Biochemist: The target is a GIY-YIG homing endonuclease from Pseudomonadota, possibly just one domain of it: MFQPQYFNVHWYGPYSFEDAEALSDPNLVLYMICGTHGIYGKSVPLYIGKTFRTPSKRLGEHKWIEHEPDPVQVYAAAISKPFQAWNEIEHDEEYPAPENSIIEKVESLIIFAHQPVYNSRSKAGTQTVSDDIVIFNTGRRSTLLPELSSMYWYA

The starting design is an 88-residue minibinder: SEEEESRRAQAEFDPYLERLREALERGDREEAERIMREIARFIKGQPKEIRKILLDMLGPVIIEYLARGGLAAYLVEALFEVLEGRRR

Modelled complex:
Amino acid sequence: MFQPQYFNVHWYGPYSFEDAEALSDPNLVLYMICGTHGIYGKSVPLYIGKTFRTPSKRLGEHKWIEHEPDPVQVYAAAISKPFQAWNEIEHDEEYPAPENSIIEKVESLIIFAHQPVYNSRSKAGTQTVSDDIVIFNTGRRSTLLPELSSMYWYA
Amino acid sequence: SEEEESRRAQAEFDPYLERLREALERGDREEAERIMREIARFIKGQPKEIRKILLDMLGPVIIEYLARGGLAAYLVEALFEVLEGRRR
């Protein structure tokens, strides 16, 4: 019987590059850098990444930002506890960062589905995501698809 | 009793689910989102064990909608926003 794992990925932003570097919430484990793409236009995801701490440590690694024609916008996200049954949804305000393997699964699917120009990994197919998952992108998600499923890429 | 409180909550909850199903069948996203917020507020007002039961009743409605190709992210956002107290 089909029974995927569900995730809520809740996005905050937009932040300027400087404001994003000041983020200190350890539960923000994903970030997305948006900017101008020569074909796709303005405010599209140029890079999606992960961190175990804060986006600030990872943002400095992206030297290409200095060469972007427009200022970039940064979004950051927390990932919910995974659930398969809806009674597993927790009501606590505190939401511990998930294990790295969980973050990598979610990141990989989002990268694959959106193909950001500056990402080099996770763009070849669903082989990097072996489990059936469904992601709900909520909050300030910019142009990301509102929901994603690893199962759409099984042919 | 705890069992009677649970049965009363479930009976009171059933009409919310019927309204949600009808709004989803009509494709009325604004009404479905409004109903989902009402559902979430009702759930949040219940004791923890009753909340789990009501979520078990809600899940199949959302899963059936997803299986038919419905977009459910706005419903999930409304649910989590109310249950977790998130601001938009």
């Amino acid at each position: 019987m089909f029974q995927p794992q569900y995730f809520n990925v809740h996005w905050y932003g937009p932040y300027s590059f400087e404001d994003a570097e000041a983020l200190s919430d350890p539960n923000l484990v994903l970030y997305m850098i948006c900017g101008t793409h020569g074909i796709y236009g303005k405010s599209v995801p140029l890079y999606i990444g992960k961190t175990f701490r804060t986006p600030s440590k990872r943002l400095g690694e992206h030297k290409w930002i200095e060469h972007e024609p427009d200022p970039v916008q940064v979004y950051a996200a927390a990932i919910s506890k995974p659930f398969q049954a809806w009674n597993e949804i927790e009501h606590d305000e505190e939401y511990p960062a998930p294990e790295n393997s969980i973050i990598e699964k979610v990141e990989s699917l989002i990268i694959f589905a959106h193909q950001p120009v500056y990402n080099s990994r996770s763009k070849a197919g669903t082989q990097t995501v072996s489990d059936d998952i469904v992601i709900f992108n909520t909050g300030r998600r910019s142009t990301l698809l509102p929901e994603l499923s690893s199962m759409y890429w099984y042919a | 009793s705890e069992e009677e409180e649970s049965r009363r909550a479930q009976a009171e909850f059933d009409p919310y689910l019927e309204r949600l199903r009808e709004a989803l069948e009509r494709g009325d996203r604004e009404e479905a989102e409004r109903i989902m917020r009402e559902i979430a507020r009702f759930i949040k007002g219940q004791p923890k064990e009753i909340r789990k039961i009501l979520l078990d009743m809600l899940g199949p409605v959302i899963i059936e909608y997803l299986a038919r190709g419905g977009l459910a992210a706005y419903l999930v956002e409304a649910l989590f926003e109310v249950l977790e107290g998130r601001r938009r």

How does it sit?

Structural biologist: It binds through helices 3 and 4 and adjoining loops. Binder K52, L55 and D56 gather around target N87, while I62, L66, V76 and L79 cover target W86 and F136. The backbone of binder A72 and A73 hydrogen-bonds to target E147, and further along, binder E77 and F80 rest on the target's strands. All the structures and changes in binding here come from computation, not measurement.

Biochemist: What happens with I63->F?

Structural biologist: That variant is predicted to bind more weakly than its parent, the starting design. Binder I63, in helix 3, only grazes target Y6 and W86. A ring could in principle reach further, but the variant has no reliable placement, so the contacts offer no explanation.

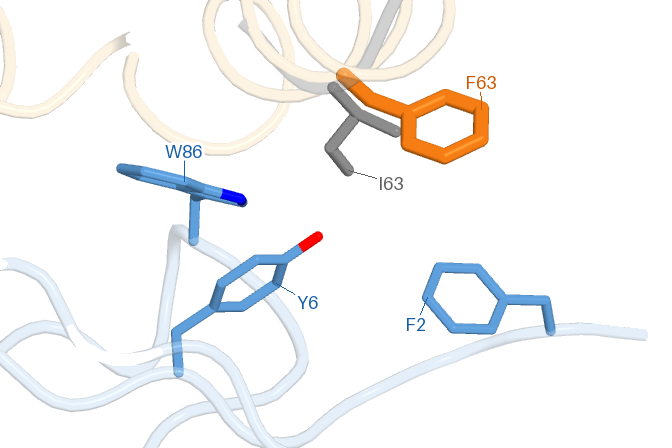
I63->F overlaid on the parent's pose near target F2, Y6 and W86, with the old side chain gray, the new one orange and target residues blue. Each close-up shows one of several predicted models, with close polar atoms joined by dashes; the text counts only contacts that most of the models share.

Biochemist: And A73->L?

Structural biologist: It underperforms in silico. Binder A73, at the start of helix 4, lies against target P146 while its backbone bonds to E147. The leucine's position is uncertain, but I suspect that so close an approach leaves little room beyond a methyl group.

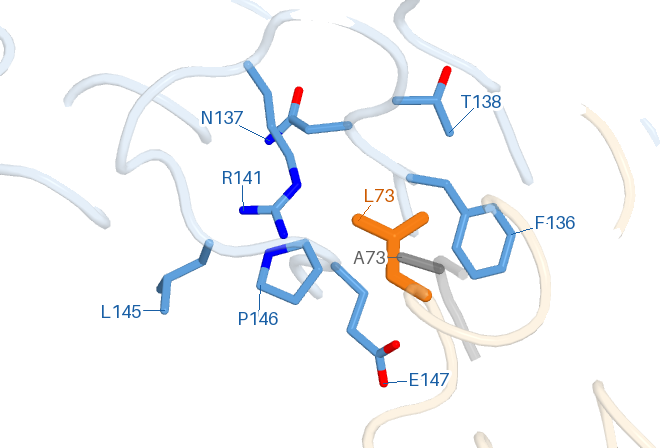
A73->L with target F136, T138, P146 and E147.

Biochemist: How about L83->F?

Structural biologist: It scores below the parent. Binder L83, late in helix 4, leans on target H91. Phenylalanine might stack with a histidine, but no dependable arrangement emerges to support that.

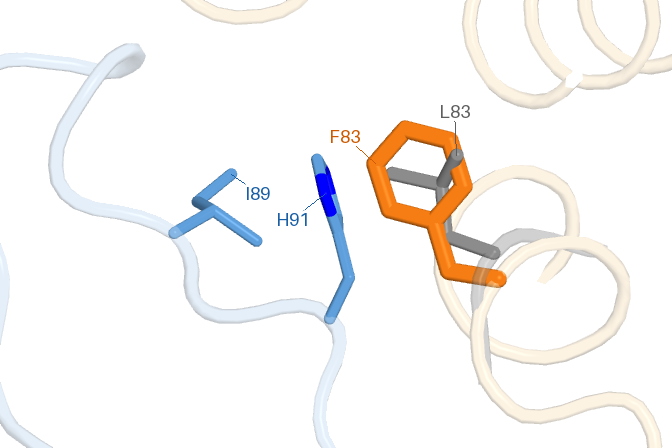
L83->F superimposed on the parent's pose, beside target I89 and H91.

Biochemist: What does A72->Y do?

Structural biologist: It is expected to reduce affinity. Binder A72, in the loop before helix 4, holds target E147 through its backbone, which a larger side chain does nothing to improve. The docking becomes uncertain, perhaps because the ring displaces the loop.

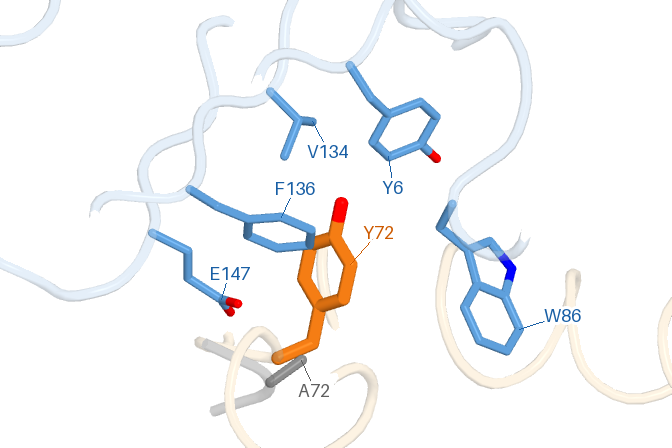
A72->Y among target Y6, W86, V134, F136 and E147.

Biochemist: And A73->V?

Structural biologist: That is predicted to destabilize the complex, and it yields no trustworthy pose. Valine is smaller than leucine, but branches right beside the backbone that bonds to target E147. Both results suggest that the space against target P146 suits alanine.

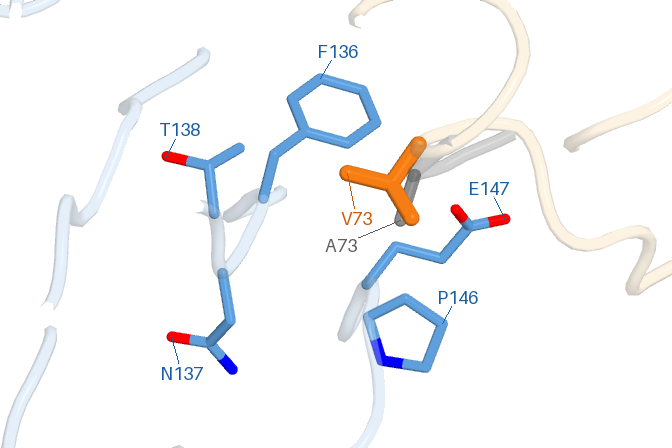
A73->V next to target F136, P146 and E147.

Biochemist: What about D56->R together with V76->Y?

Structural biologist: The pair scores below the parent. Binder D56 in helix 3 hydrogen-bonds to target N87, and V76 in helix 4 nestles against target W86 and F136. One substitution reverses a charge and the other adds considerable bulk. With the binding mode unresolved, I can't divide the blame.

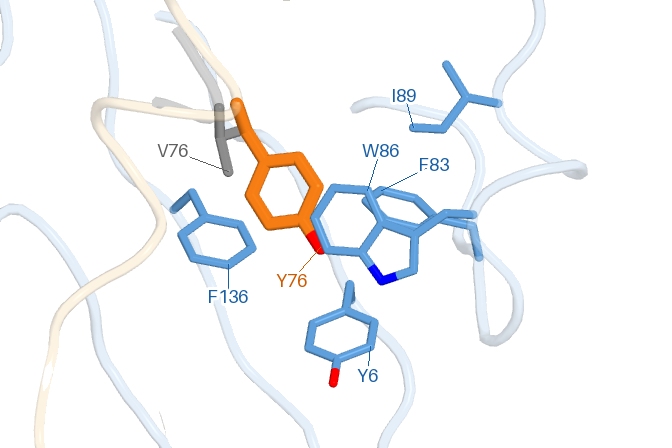
V76->Y laid over the parent's pose, with target Y6, F83, W86, I89 and F136.

Biochemist: What comes of E84->Y?

Structural biologist: It is predicted to bind much more tightly, and becomes the parent. Binder E84, in helix 4, only skims target E90, D92 and E93, an acidic stretch likely to repel it. Tyrosine removes that charge, lies against target E94 and hydrogen-bonds to the backbone of I89 and H91, plausibly anchoring this end of the helix.

Other contacts shift too. Binder R87 gains a salt bridge with target E94, V76 reaches target N8, and F80 reaches target S80. Binder L71 and R86 lose their packing against target E147 and H10, respectively.

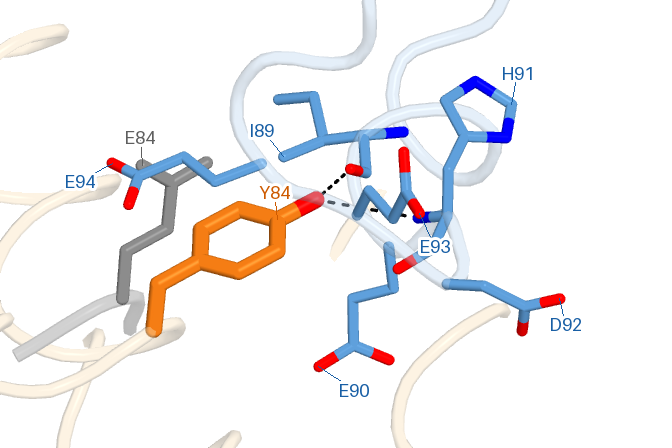
E84->Y alongside the target stretch from I89 to E94.

Biochemist: With Y84 in place, how do L66->I and E77->D fare together?

Structural biologist: They underperform badly in silico. In the parent, binder L66 in helix 3 contacts target F136 and E147. Binder E77 lies along target H10 and T138 and hydrogen-bonds to the backbone of G139. Isoleucine moves a branch and aspartate shortens the reach. Either could spoil the fit, and the variant's pose is too uncertain to tell.

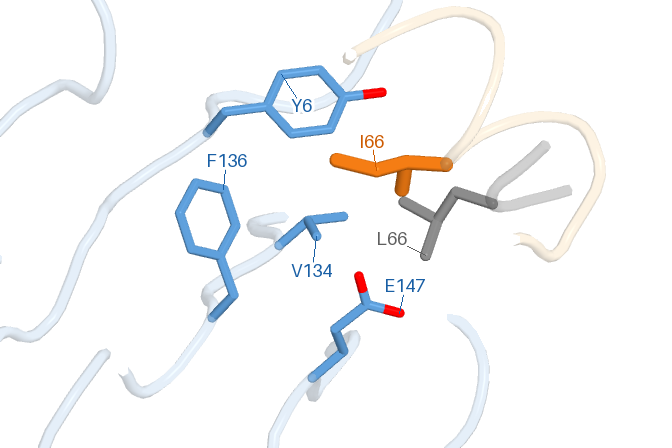
L66->I near target Y6, V134, F136 and E147.

Biochemist: And V76->H?

Structural biologist: Affinity is expected to fall sharply. Binder V76 sits among target N8, W86 and F136, a largely aromatic setting. Histidine gives no credible placement. My inference, consistent with the earlier pair containing tyrosine, is that a larger, more polar ring fits poorly here.

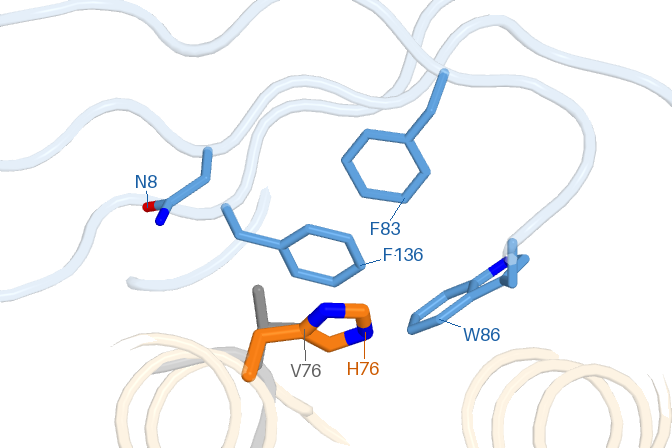
V76->H set onto the parent's pose, amid target N8, F83, W86 and F136.

Biochemist: What about E77->N?

Structural biologist: It scores far below the parent, with no settled binding mode. Asparagine can hydrogen-bond, but it is neutral and shorter than glutamate. Since the aspartate variant also shortens this side chain, binder position 77 may need glutamate's length to pass target T138 and reach the G139 backbone.

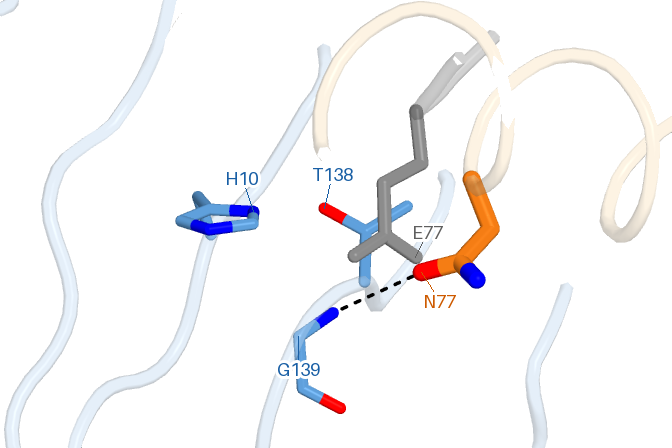
E77->N facing target H10, T138 and G139.

Biochemist: How does I63->F behave in this parent?

Structural biologist: It is predicted to destabilize the complex severely. Binder I63 now rests properly against target Y6 and W86, so there may be more to lose by replacing it. Again, the phenylalanine variant cannot be placed with confidence.

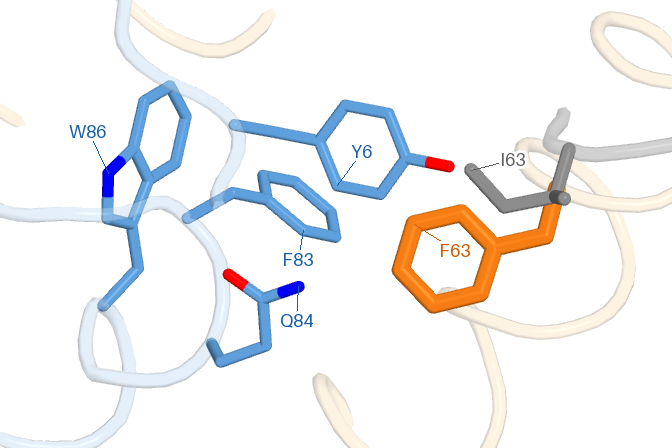
I63->F with target Y6, F83, Q84 and W86.

Biochemist: And L55->M with F80->H?

Structural biologist: That variant is predicted to bind far more weakly. Binder L55 touches target N87, while F80 is surrounded by target N8, S80, F83, I89 and E94. Methionine is more flexible than leucine, and histidine is smaller and more polar than phenylalanine. Either might loosen the packing, but there is no reliable pose, and the substitutions come together.

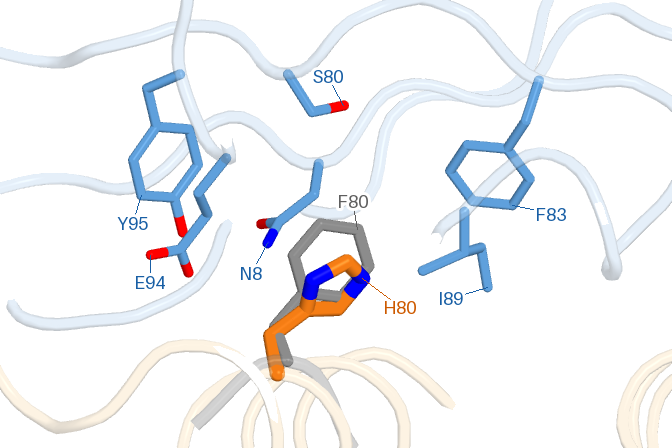
F80->H overlaid on the parent's pose, among target N8, S80, F83, I89, E94 and Y95.

Biochemist: What is the effect of D56->F?

Structural biologist: It is expected to reduce affinity greatly. Binder D56 hydrogen-bonds to both the side chain and the backbone of target N87. A phenyl ring can do neither, and the docking is left undefined. Together with the arginine pair, this suggests that the site favors a short hydrogen-bond acceptor.

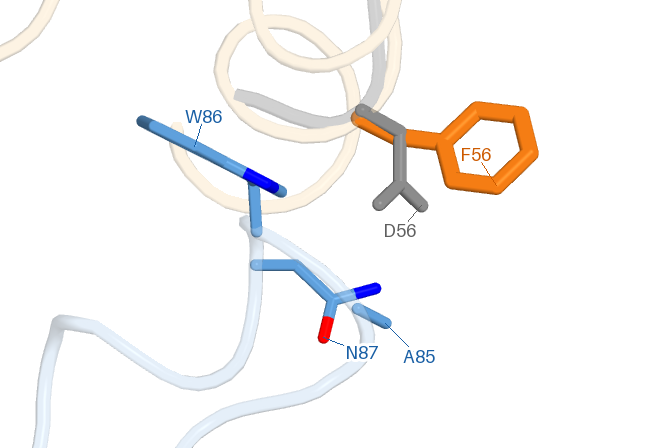
D56->F superimposed on the parent's pose, by target A85, W86 and N87.

Biochemist: And F80->Y?

Structural biologist: It falls far below the parent in silico and has no convincing pose. Only a hydroxyl is added, but the pocket around target F83 and I89 may offer it neither space nor a partner. The variant containing histidine also puts a polar group there.

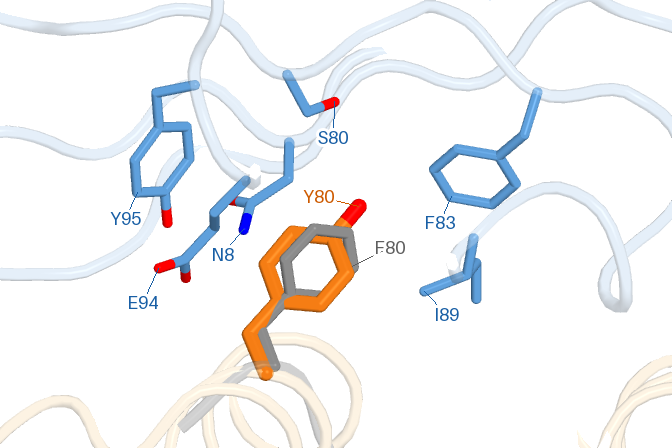
F80->Y laid over the parent's pose, with target N8, S80, F83, I89, E94 and Y95.

Biochemist: What about I63->F combined with L71->S?

Structural biologist: This variant outperforms the parent in silico, and both substitutions carry forward. Binder L71, in the loop before helix 4, hardly touches target P146 and E147, whereas serine hydrogen-bonds to E147. A small hydroxyl plausibly suits that carboxylate better than a greasy side chain. Meanwhile, binder position 63 trades target Y6 and W86 for packing against P4.

I63->F alone scores far below the same parent, so serine makes the difference when F63 is present. There is no variant with serine alone to tell us whether the ring adds anything.

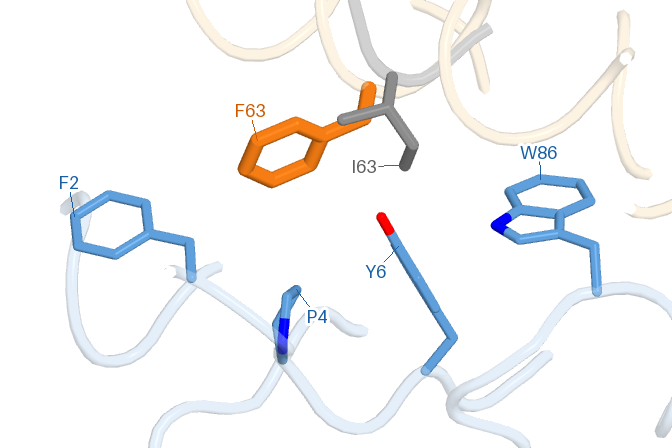
I63->F beside target F2, P4, Y6 and W86.

Biochemist: And A67->K?

Structural biologist: It is expected to enhance affinity, and it is kept. Binder A67, in helix 3, has no persistent target contact, and lysine merely brushes target Y152. Added positive charge might suit this acidic target, but the contacts don't explain the gain.

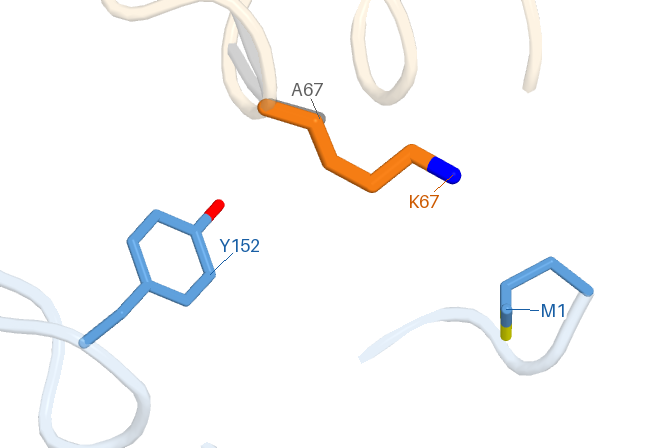
A67->K near target M1 and Y152.

Biochemist: Which design comes out best overall?

Structural biologist: The one carrying I63->F, A67->K, L71->S and E84->Y, which is predicted to bind much more tightly than the start. Its sequence is: SEEEESRRAQAEFDPYLERLREALERGDREEAERIMREIARFIKGQPKEIRKILLDMLGPVIFEYLKRGGSAAYLVEALFEVLYGRRR

Its interface is modelled with confidence. Binder F63 lies along target F2, Q3 and P4, and R51 forms a salt bridge with target E90. Binder Y84 keeps its backbone bond to target I89 and packs against I89 and E94.

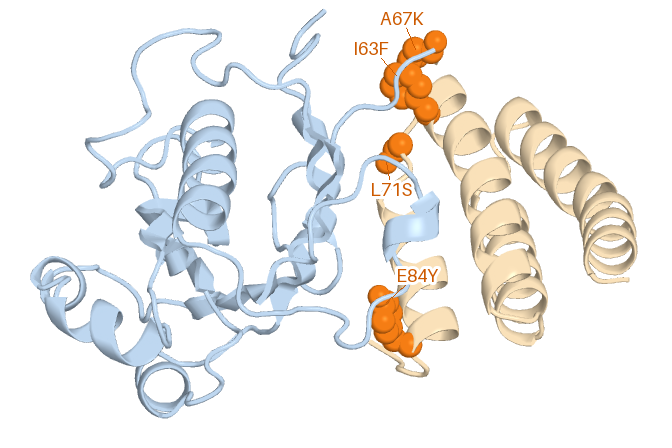
The whole final complex, with the target pale blue, the binder pale orange and side chains that differ from the start as orange spheres.

Biochemist: So what does this target want from a binder?

Structural biologist: The predictions favor a snug hydrophobic center with well-placed hydrogen bonds around it. Binder I62, L66, V76 and L79 cover target W86 and F136, and F80 fills the pocket by target F83 and I89. Around them, the binder does best with aspartate at 56 for target N87, glutamate at 77 for the target G139 backbone, and tyrosine at 84 against the acidic stretch. Small residues at binder 71 to 73 let a serine hydroxyl and the backbone engage target E147. Lysine at binder 67 is favored for unclear reasons, and phenylalanine at 63 only in the company of S71.

On the binder, the predictions argue against bulk at 72 or 73, rings at 56 or 83, polar rings at 76 or 80, a shorter side chain at 77, and an acid at 84. The gains come from variants that change loosely engaged positions at the edge of the interface and preserve its established core.